The chemical problem at this site on tRNA(adenine(34)) deaminase is that greasy and charged side chains lie close together. Exposed leucines and an isoleucine sit among arginines and glutamates, so a binder has to cover hydrocarbon without stranding a charge. Here a script mutated a 64-residue helical minibinder, always working from the best design so far, the baseline. All structures and binding effects below were predicted by computer, and none should be taken as an experimental result.

Target: MDKFMQAAIDQARQGLAAGGIPIGSVLVKDGQIVGVGHNRRVQDGDPITHAEIDCLRRAGRIGSYRGTTLYSTLMPCYLCAGAVVQFGIKRVLAGESQTFSGAREFMEHHGVEVIDLNLSECQTMMREFIAQKPELWYEDIGQL

Starting binder: QAFTEEEMALILRVARAQRRKVREGKVPKGLPALSPEFIESFLNDEFSEAERARLRAIIERLNQ

Structure prediction before any mutation:
């Protein structure tokens, strides 16, 4: 497993162990992890703190996002894709997009290079969660 | 361990090829670039056997 995607998966599993949606992200700059995060809807009662937003918040004020790469275990939604485009993050690696297609085309339209790693571990983790807590997932993607 | 520069370049090439083929209607929209079906069925005209073998190894490593 790629070490940066593994770190994102570790964040997703930490979130799951705390009862949350198993989505994790890391931000990498100059070969270094500068932020990590996981979905916090359940843990913090925070419907807008998706994994990517938590990751960006934990990275803090890093100055420029130029040359950064965002790793997420799931294809980013429109909320998080807006942050990617707004801050000029030009590369996103997604663990999978089979359980949720996200805002891939939106990011690509704005010049973001989006790579889907098609990881079975990420797909299984999400499929198992959705099977167990479908209403929580539908809440997180605005489909209740 | 992180992707090497050579691995990243190959991943980017296959990702771009898949996106182009989807736009051209040659590949099902939901078939990922980093999948055995895409590698074996849709890349023979653009990627050498050595390059496809490297892509298979990358996919295997990612799913360990």
């Amino acid at each position: 497993m790629d070490k940066f995607m593994q770190a994102a998966i570790d964040q997703a599993r930490q979130g799951l162990a705390a009862g949350g949606i198993p989505i994790g992200s890391v931000l990498v700059k100059d070969g270094q992890i500068v932020g990590v995060g996981h979905n916090r809807r359940v843990q913090d009662g925070d419907p807008i703190t998706h994994a990517e937003i938590d990751c960006l918040r934990r990275a803090g004020r890093i100055g420029s996002y130029r040359g950064t790469t965002l790793y997420s275990t799931l294809m980013p939604c429109y909320l998080c894709a807006g942050a990617v485009v707004q801050f000029g993050i030009k590369r996103v690696l997604a663990g999978e997009s089979q359980t949720f297609s996200g805002a891939r085309e939106f990011m690509e339209h704005h010049g973001v290079e989006v790579i889907d790693l098609n990881l079975s571990e990420c797909q299984t983790m999400m499929r198992e969660f959705i099977a167990q807590k479908p209403e929580l997932w539908y809440e997180d993607i605005g489909q209740l | 361990q992180a992707f090497t520069e050579e691995e990243m370049a190959l991943i980017l090439r296959v990702a771009r090829a898949q996106r182009r083929k989807v736009r051209e209607g040659k590949v099902p929209k939901g078939l990922p670039a980093l999948s055995p079906e895409f590698i074996e069925s849709f890349l023979n005209d653009e990627f050498s056997e050595a390059e496809r073998a490297r892509l298979r190894a990358i996919i295997e490593r990612l799913n360990q």

Mutant 1 changed the binder's Q to H at position 18, in helix 1, and P to V at position 32, in a loop. Q18 had no lasting target contact, while P32 rested against target N118. The pair gave a predicted loss of affinity. H18 stayed free, V32 still met N118, and binder M8 and I11 settled against target R91 and I115. Those added contacts did not explain the loss.

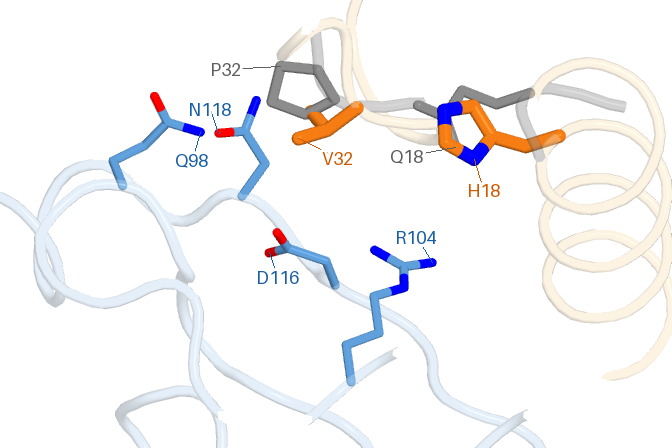
Q to H at 18 and P to V at 32 with target Q98, R104, D116 and N118; old side chains are gray, new ones orange and target residues blue. The close-ups each come from a single predicted structure, whose polar contacts are dashed; the description keeps to bonds found in a majority of the models.

Mutant 2 changed R to K at position 61, in helix 3, and Q to L at position 64. R61 had a backbone hydrogen bond with target M1, and Q64 had no regular partner. With both applied, predicted binding fell sharply, and no reliable bound arrangement emerged. Lysine can make the same backbone bond, so the old contacts offered no clear explanation.

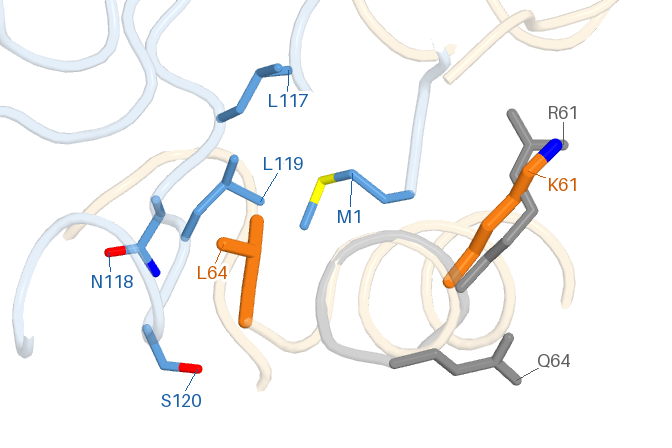
R to K at 61 and Q to L at 64, overlaid on the baseline pose, with target M1 and L117 to S120.

Mutant 3 changed M to R at position 8 and L to M at position 12, both in helix 1. M8 only grazed the target's strand residues R91, L93 and I115, while L12 lay against R91, E113 and I115. Relative to the baseline, this one probably bound far worse, and its placement was uncertain. An arginine near target R91 and a greasy patch could be costly, though neither mutation was tested alone.

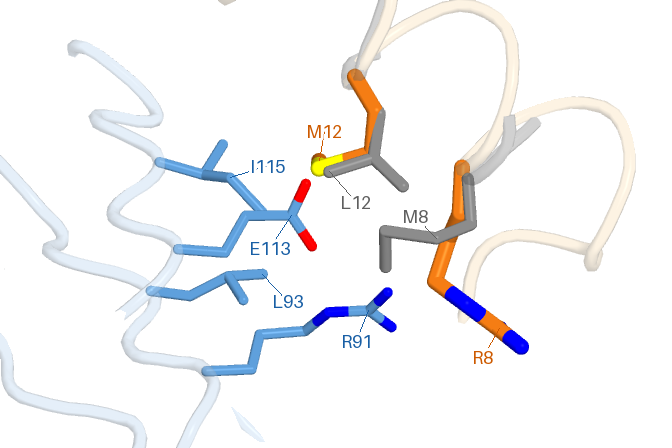
M to R at 8 and L to M at 12, overlaid on the baseline pose, with target R91, L93, E113 and I115.

Mutant 4 took P to V at position 32 by itself, replacing the proline beside target N118. It hurt predicted binding. V32 reached target D116 as well as N118, so touching more of the target was not enough. Proline restricts the backbone, and may have been holding this loop in a useful shape.

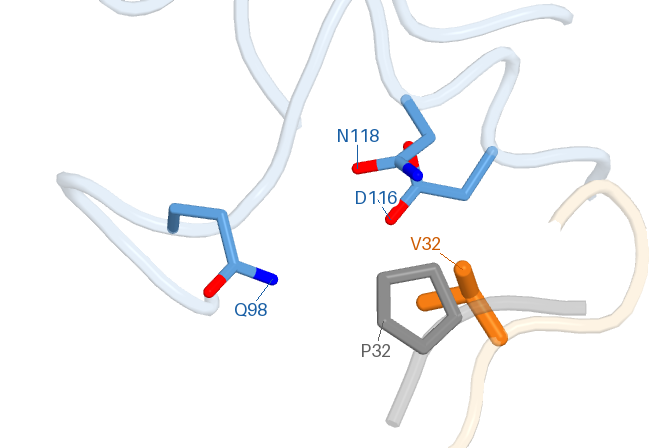
P to V at 32 with target Q98, D116 and N118.

Mutant 5 changed R to P at position 19, where the helix 1 arginine leaned on target E108 and formed a salt bridge with it. The result was a large predicted loss of affinity, with no trustworthy complex. Proline removes the charge and also lacks the backbone NH that a helix needs, and either could have mattered.

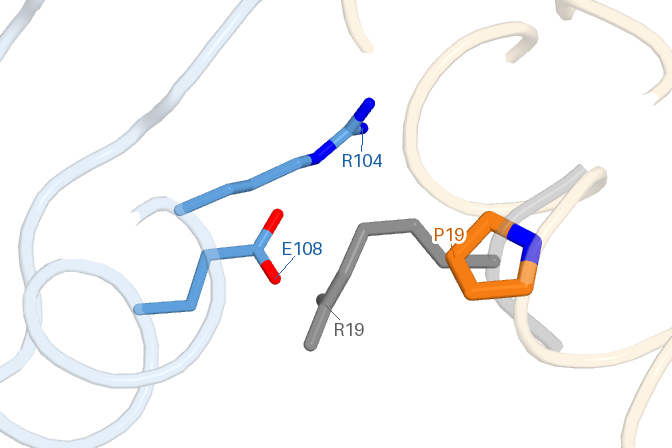
R to P at 19 with target R104 and E108.

Mutant 6 changed Q to E at position 1 and R to Y at position 19. Q1 bonded backbone to backbone with target K3, and R19 paired with E108. With these in place, modelled binding dropped steeply, and the binder could not be placed with confidence. Tyrosine tolerates a helix better than proline, which pointed toward the missing charge, but E1 may have contributed.

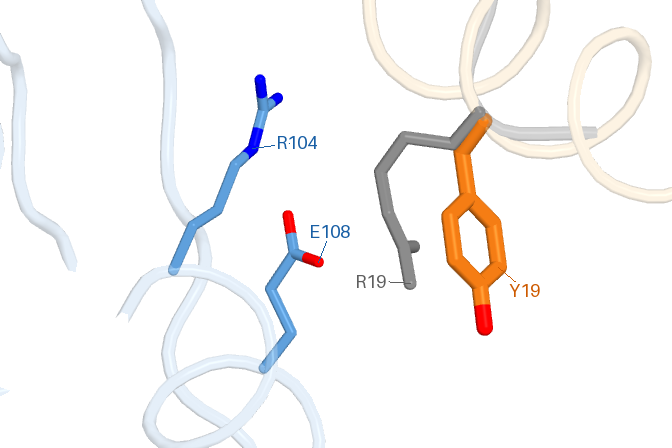
R to Y at 19, overlaid on the baseline pose, with target R104 and E108.

Mutant 7 changed R to Y at position 61 and N to M at position 63. R61 had its backbone bond to target M1, and N63 hydrogen-bonded to target S120, including its backbone. This mutant probably bound much worse than the baseline, and had no dependable pose. Methionine cannot replace asparagine's side-chain hydrogen bonds, although the tyrosine could also have been responsible.

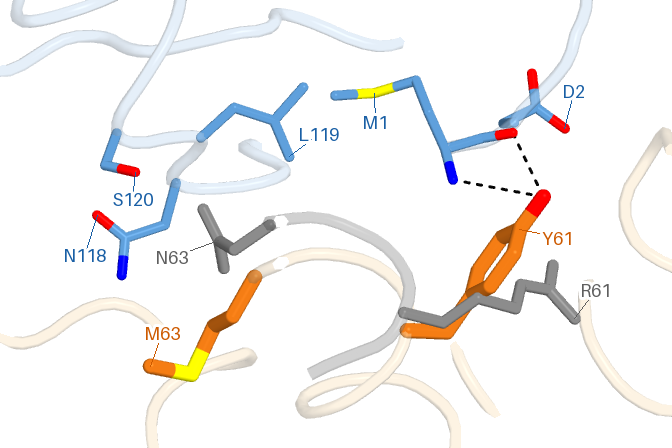
R to Y at 61 and N to M at 63 with target M1, D2, N118, L119 and S120.

Mutant 8 changed L to R at loop position 34 and L to F at position 62, in helix 3. L34 covered target L117 and made a backbone hydrogen bond to N118, while L62 met target L119. The combination badly hurt predicted binding and left the docking unresolved. Both leucines had faced leucines, so added charge at one or bulk at the other plausibly spoiled the fit.

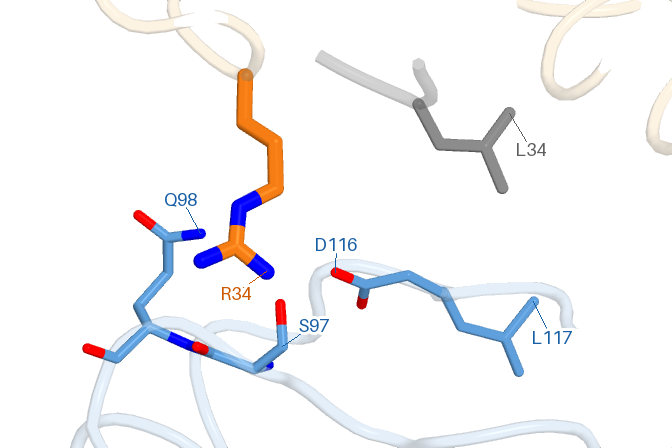
L to R at 34, overlaid on the baseline pose, with target S97, Q98, D116 and L117.

Mutant 9 changed Q to R at position 1 and L to Y at position 12. Q1 had its backbone bond with target K3, and L12 sat against R91, E113 and I115. Predicted affinity declined. R1 kept the bond, and Y12 kept those neighbors while adding a hydrogen bond to R91. However, binder F3 lost target L117, and binder R19 no longer lay against E108. The larger ring may have nudged the helix out of place.

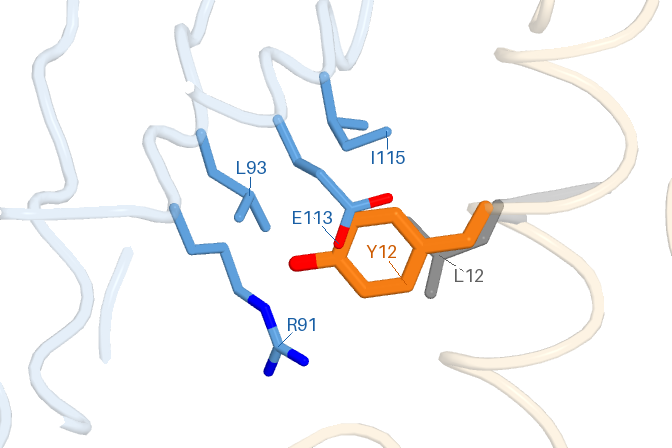
L to Y at 12 with target R91, L93, E113 and I115.

Mutant 10 changed I to M at position 11, a helix 1 residue that only brushed target I115. With this mutation, predicted binding went up, and it became the baseline. M11 contacted both I115 and L117. Binder M8 also settled onto target R91 and L93, and binder E5 formed a salt bridge with R91, while the one between binder R16 and target E113 disappeared. The longer, unbranched methionine apparently reached a hydrophobic surface that isoleucine had largely missed.

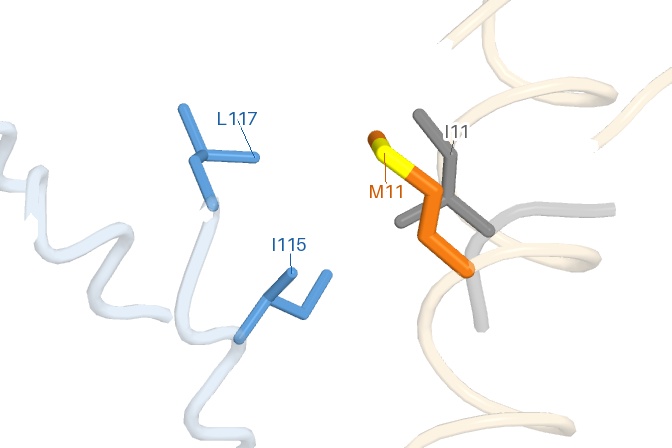
I to M at 11 with target I115 and L117.

Mutant 11 changed A to N at position 2 and L to W at position 34. A2 nestled against target K3 and F4, and L34 engaged L117 and N118. Against the new baseline it probably bound far worse, with no credible pose. A polar group beside F4 or an oversized ring beside L117 could each have been the trouble.

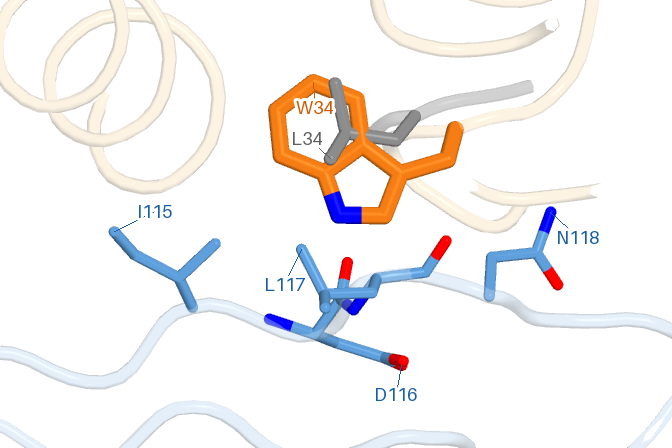
L to W at 34, overlaid on the baseline pose, with target I115, D116, L117 and N118.

Mutant 12 changed F to R at position 3 and L to F at position 62. F3, in the N-terminal loop, touched target D2, L93 and L117 and made a backbone hydrogen bond to D2. L62 now touched L117 and L119. These mutations severely weakened modelled binding. R3 formed a salt bridge with D2 but left both leucines, and binder Q1 and A2 let go of the target. F62 kept its neighbors and added D2. The new charge pair was likely poor payment for lost hydrophobic cover, though F62 was not cleared.

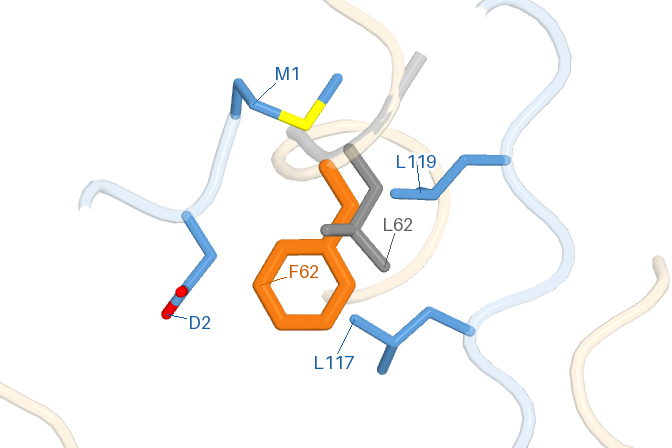
L to F at 62 with target M1, D2, L117 and L119.

Mutant 13 changed F to Y at position 3 and L to I at position 12. F3 spanned target D2, L93 and L117, and L12 lay on E113 and I115. The outcome was a large predicted loss of affinity. I12 kept its partners and the R16 salt bridge returned, but both Y3 and M11 lost target L117. A hydroxyl at that greasy spot, or a beta-branched residue in the helix, may have disturbed the packing.

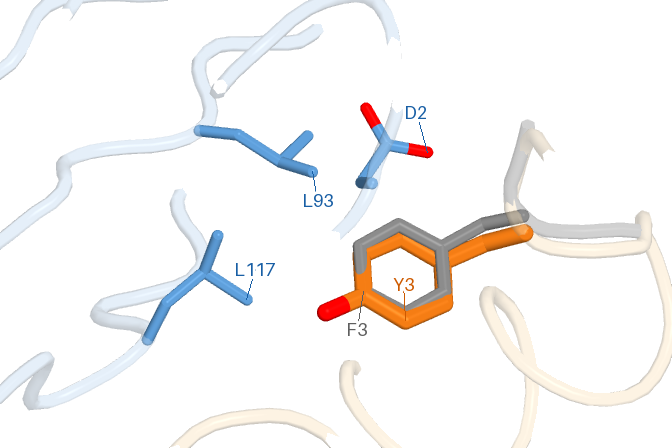
F to Y at 3 with target D2, L93 and L117.

Mutant 14 changed only Q to H at position 18, which had no steady partner on the target. With it applied, predicted binding went down. H18 made no lasting contact either. Binder R16 regained target E113, but R19 lost the salt bridge to E105 and the contact with R104 that it had in this baseline. The effect was presumably indirect, perhaps through the seating of the neighboring arginine.

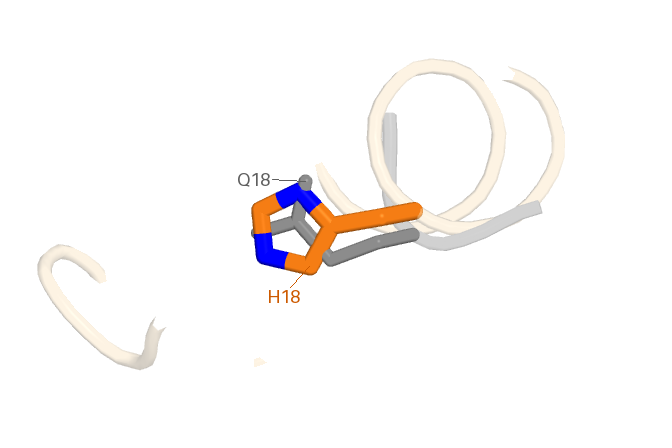
Q to H at 18, with no target residue near enough to draw.

Mutant 15 changed only Q to R at position 1, the residue bonded to the backbone of target K3. It probably bound about as well as the baseline, which was retained. R1 made the same bond, as one might expect of a main-chain interaction. This also suggested that Y12 had been the problem in mutant 9, although the baseline then was different.

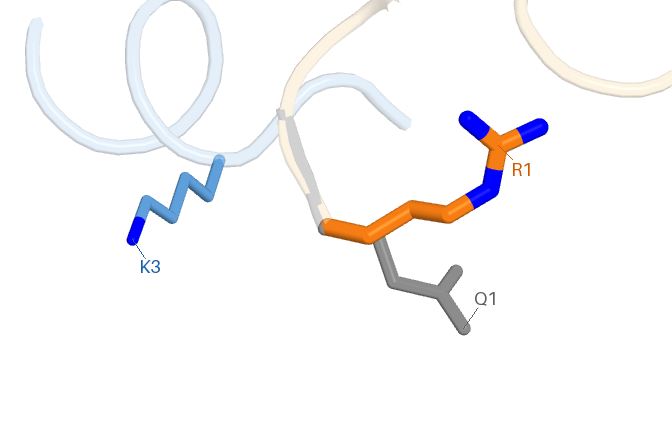
Q to R at 1 with target K3.

Mutant 16 changed E to D at position 5 and K to L at position 21, both in helix 1. E5 had a salt bridge with target R91, and K21 had no steady target contact. The pair helped predicted binding and became the baseline. Neither new residue held on to the target, but the bridge from binder R16 to E113 returned. That bridge had also appeared in weaker mutants, so the contacts did not fully explain the gain, and neither mutation could be credited alone.

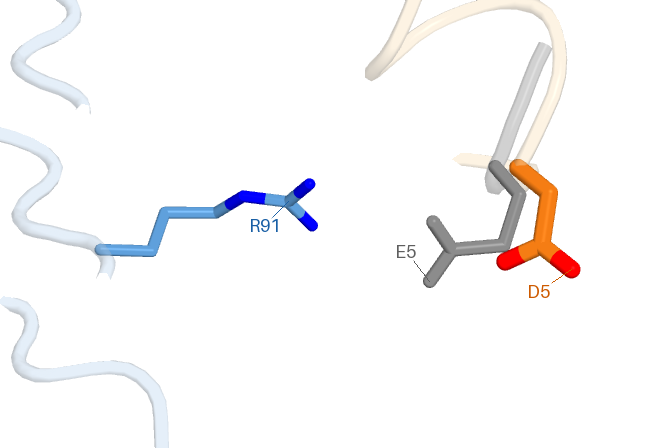
E to D at 5 with target R91.

Mutant 17 changed L to F at position 34, where leucine covered target L117 and bonded through its backbone to N118. Predicted affinity fell. F34 kept both interactions and added I115, and binder R61 regained its backbone bond to target M1, but binder G30 lost one to target Q98. The ring may have fitted only by displacing the loop, consistent with the poor showing of mutants carrying arginine or tryptophan here.

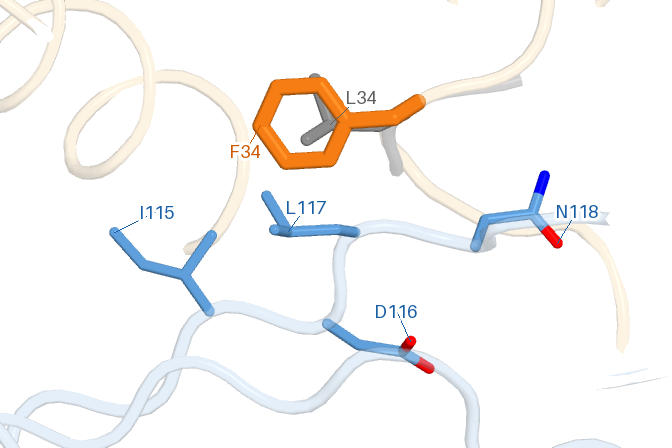
L to F at 34 with target I115, D116, L117 and N118.

Mutant 18 changed R to I at position 19 and K to H at loop position 29. R19 had salt bridges with target E105 and E108 and lay against R104 despite their like charges, while K29 had no regular partner. With both applied, predicted binding plunged. The binder adopted a different pose, with I19 against target P134, E135 and Y138, and H29 hydrogen-bonded to E135 and touching L144. As with proline and tyrosine, losing the charge at 19 may have released an anchor, though H29 was not tested separately.

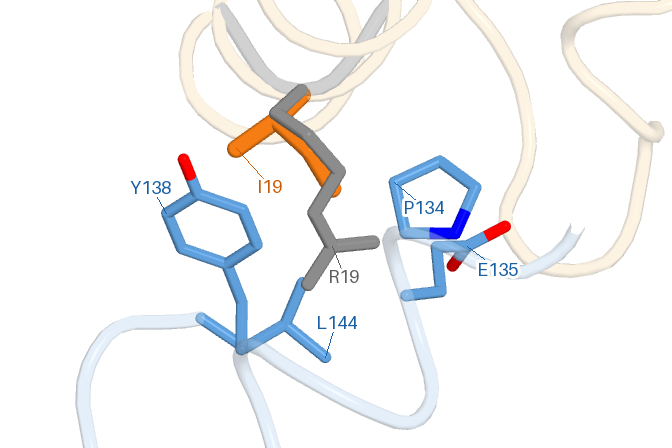
R to I at 19, with the old binder overlaid on the new pose, beside target P134, E135, Y138 and L144.

The best design overall was mutant 16, carrying I to M at position 11, E to D at position 5 and K to L at position 21. It was predicted to bind far better than the starting binder, with a confidently modelled interface.

Final binder: QAFTDEEMALMLRVARAQRRLVREGKVPKGLPALSPEFIESFLNDEFSEAERARLRAIIERLNQ

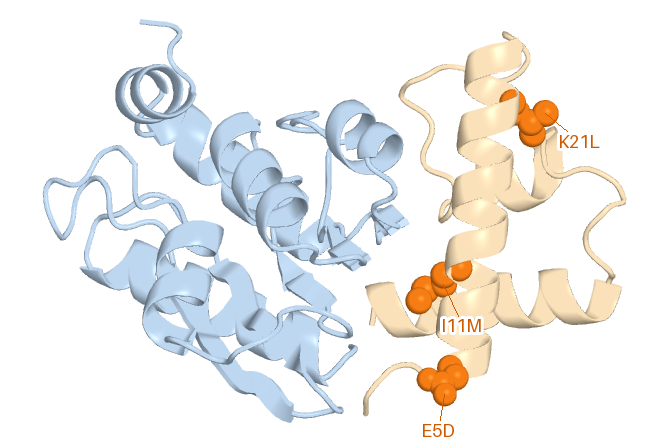
The final complex, with the target pale blue, the binder pale orange and the side chains that differ from the start as orange spheres.

For this target, the predictions favored hydrophobic cover over L93, I115, L117 and L119, supplied by binder F3, M8, M11, L12, L34 and L62. Shape mattered, with methionine preferred over isoleucine at 11 and leucine over phenylalanine at 34. Beside that patch they favored positive charge, above all binder R19 facing target E105 and E108, with R16 a less consistent partner for E113. A salt bridge to target R91 was dispensable.

At the edges, the favored design kept a small A2 against target K3 and F4, proline at 32 beside N118, and a polar N63 for S120. Backbone hydrogen bonds ran from binder positions 1, 3, 30 and 34 to target K3, D2, Q98 and N118, and position 1 accepted either glutamine or arginine.

The predictions argued against removing the charge at 19, putting histidine at 18, or adding charge or bulk at 3, 8, 12, 34 and 62, though much of that evidence came from paired mutations. They also gave no reason to chase contacts for their own sake, since several mutants gained new ones and were still predicted to bind worse.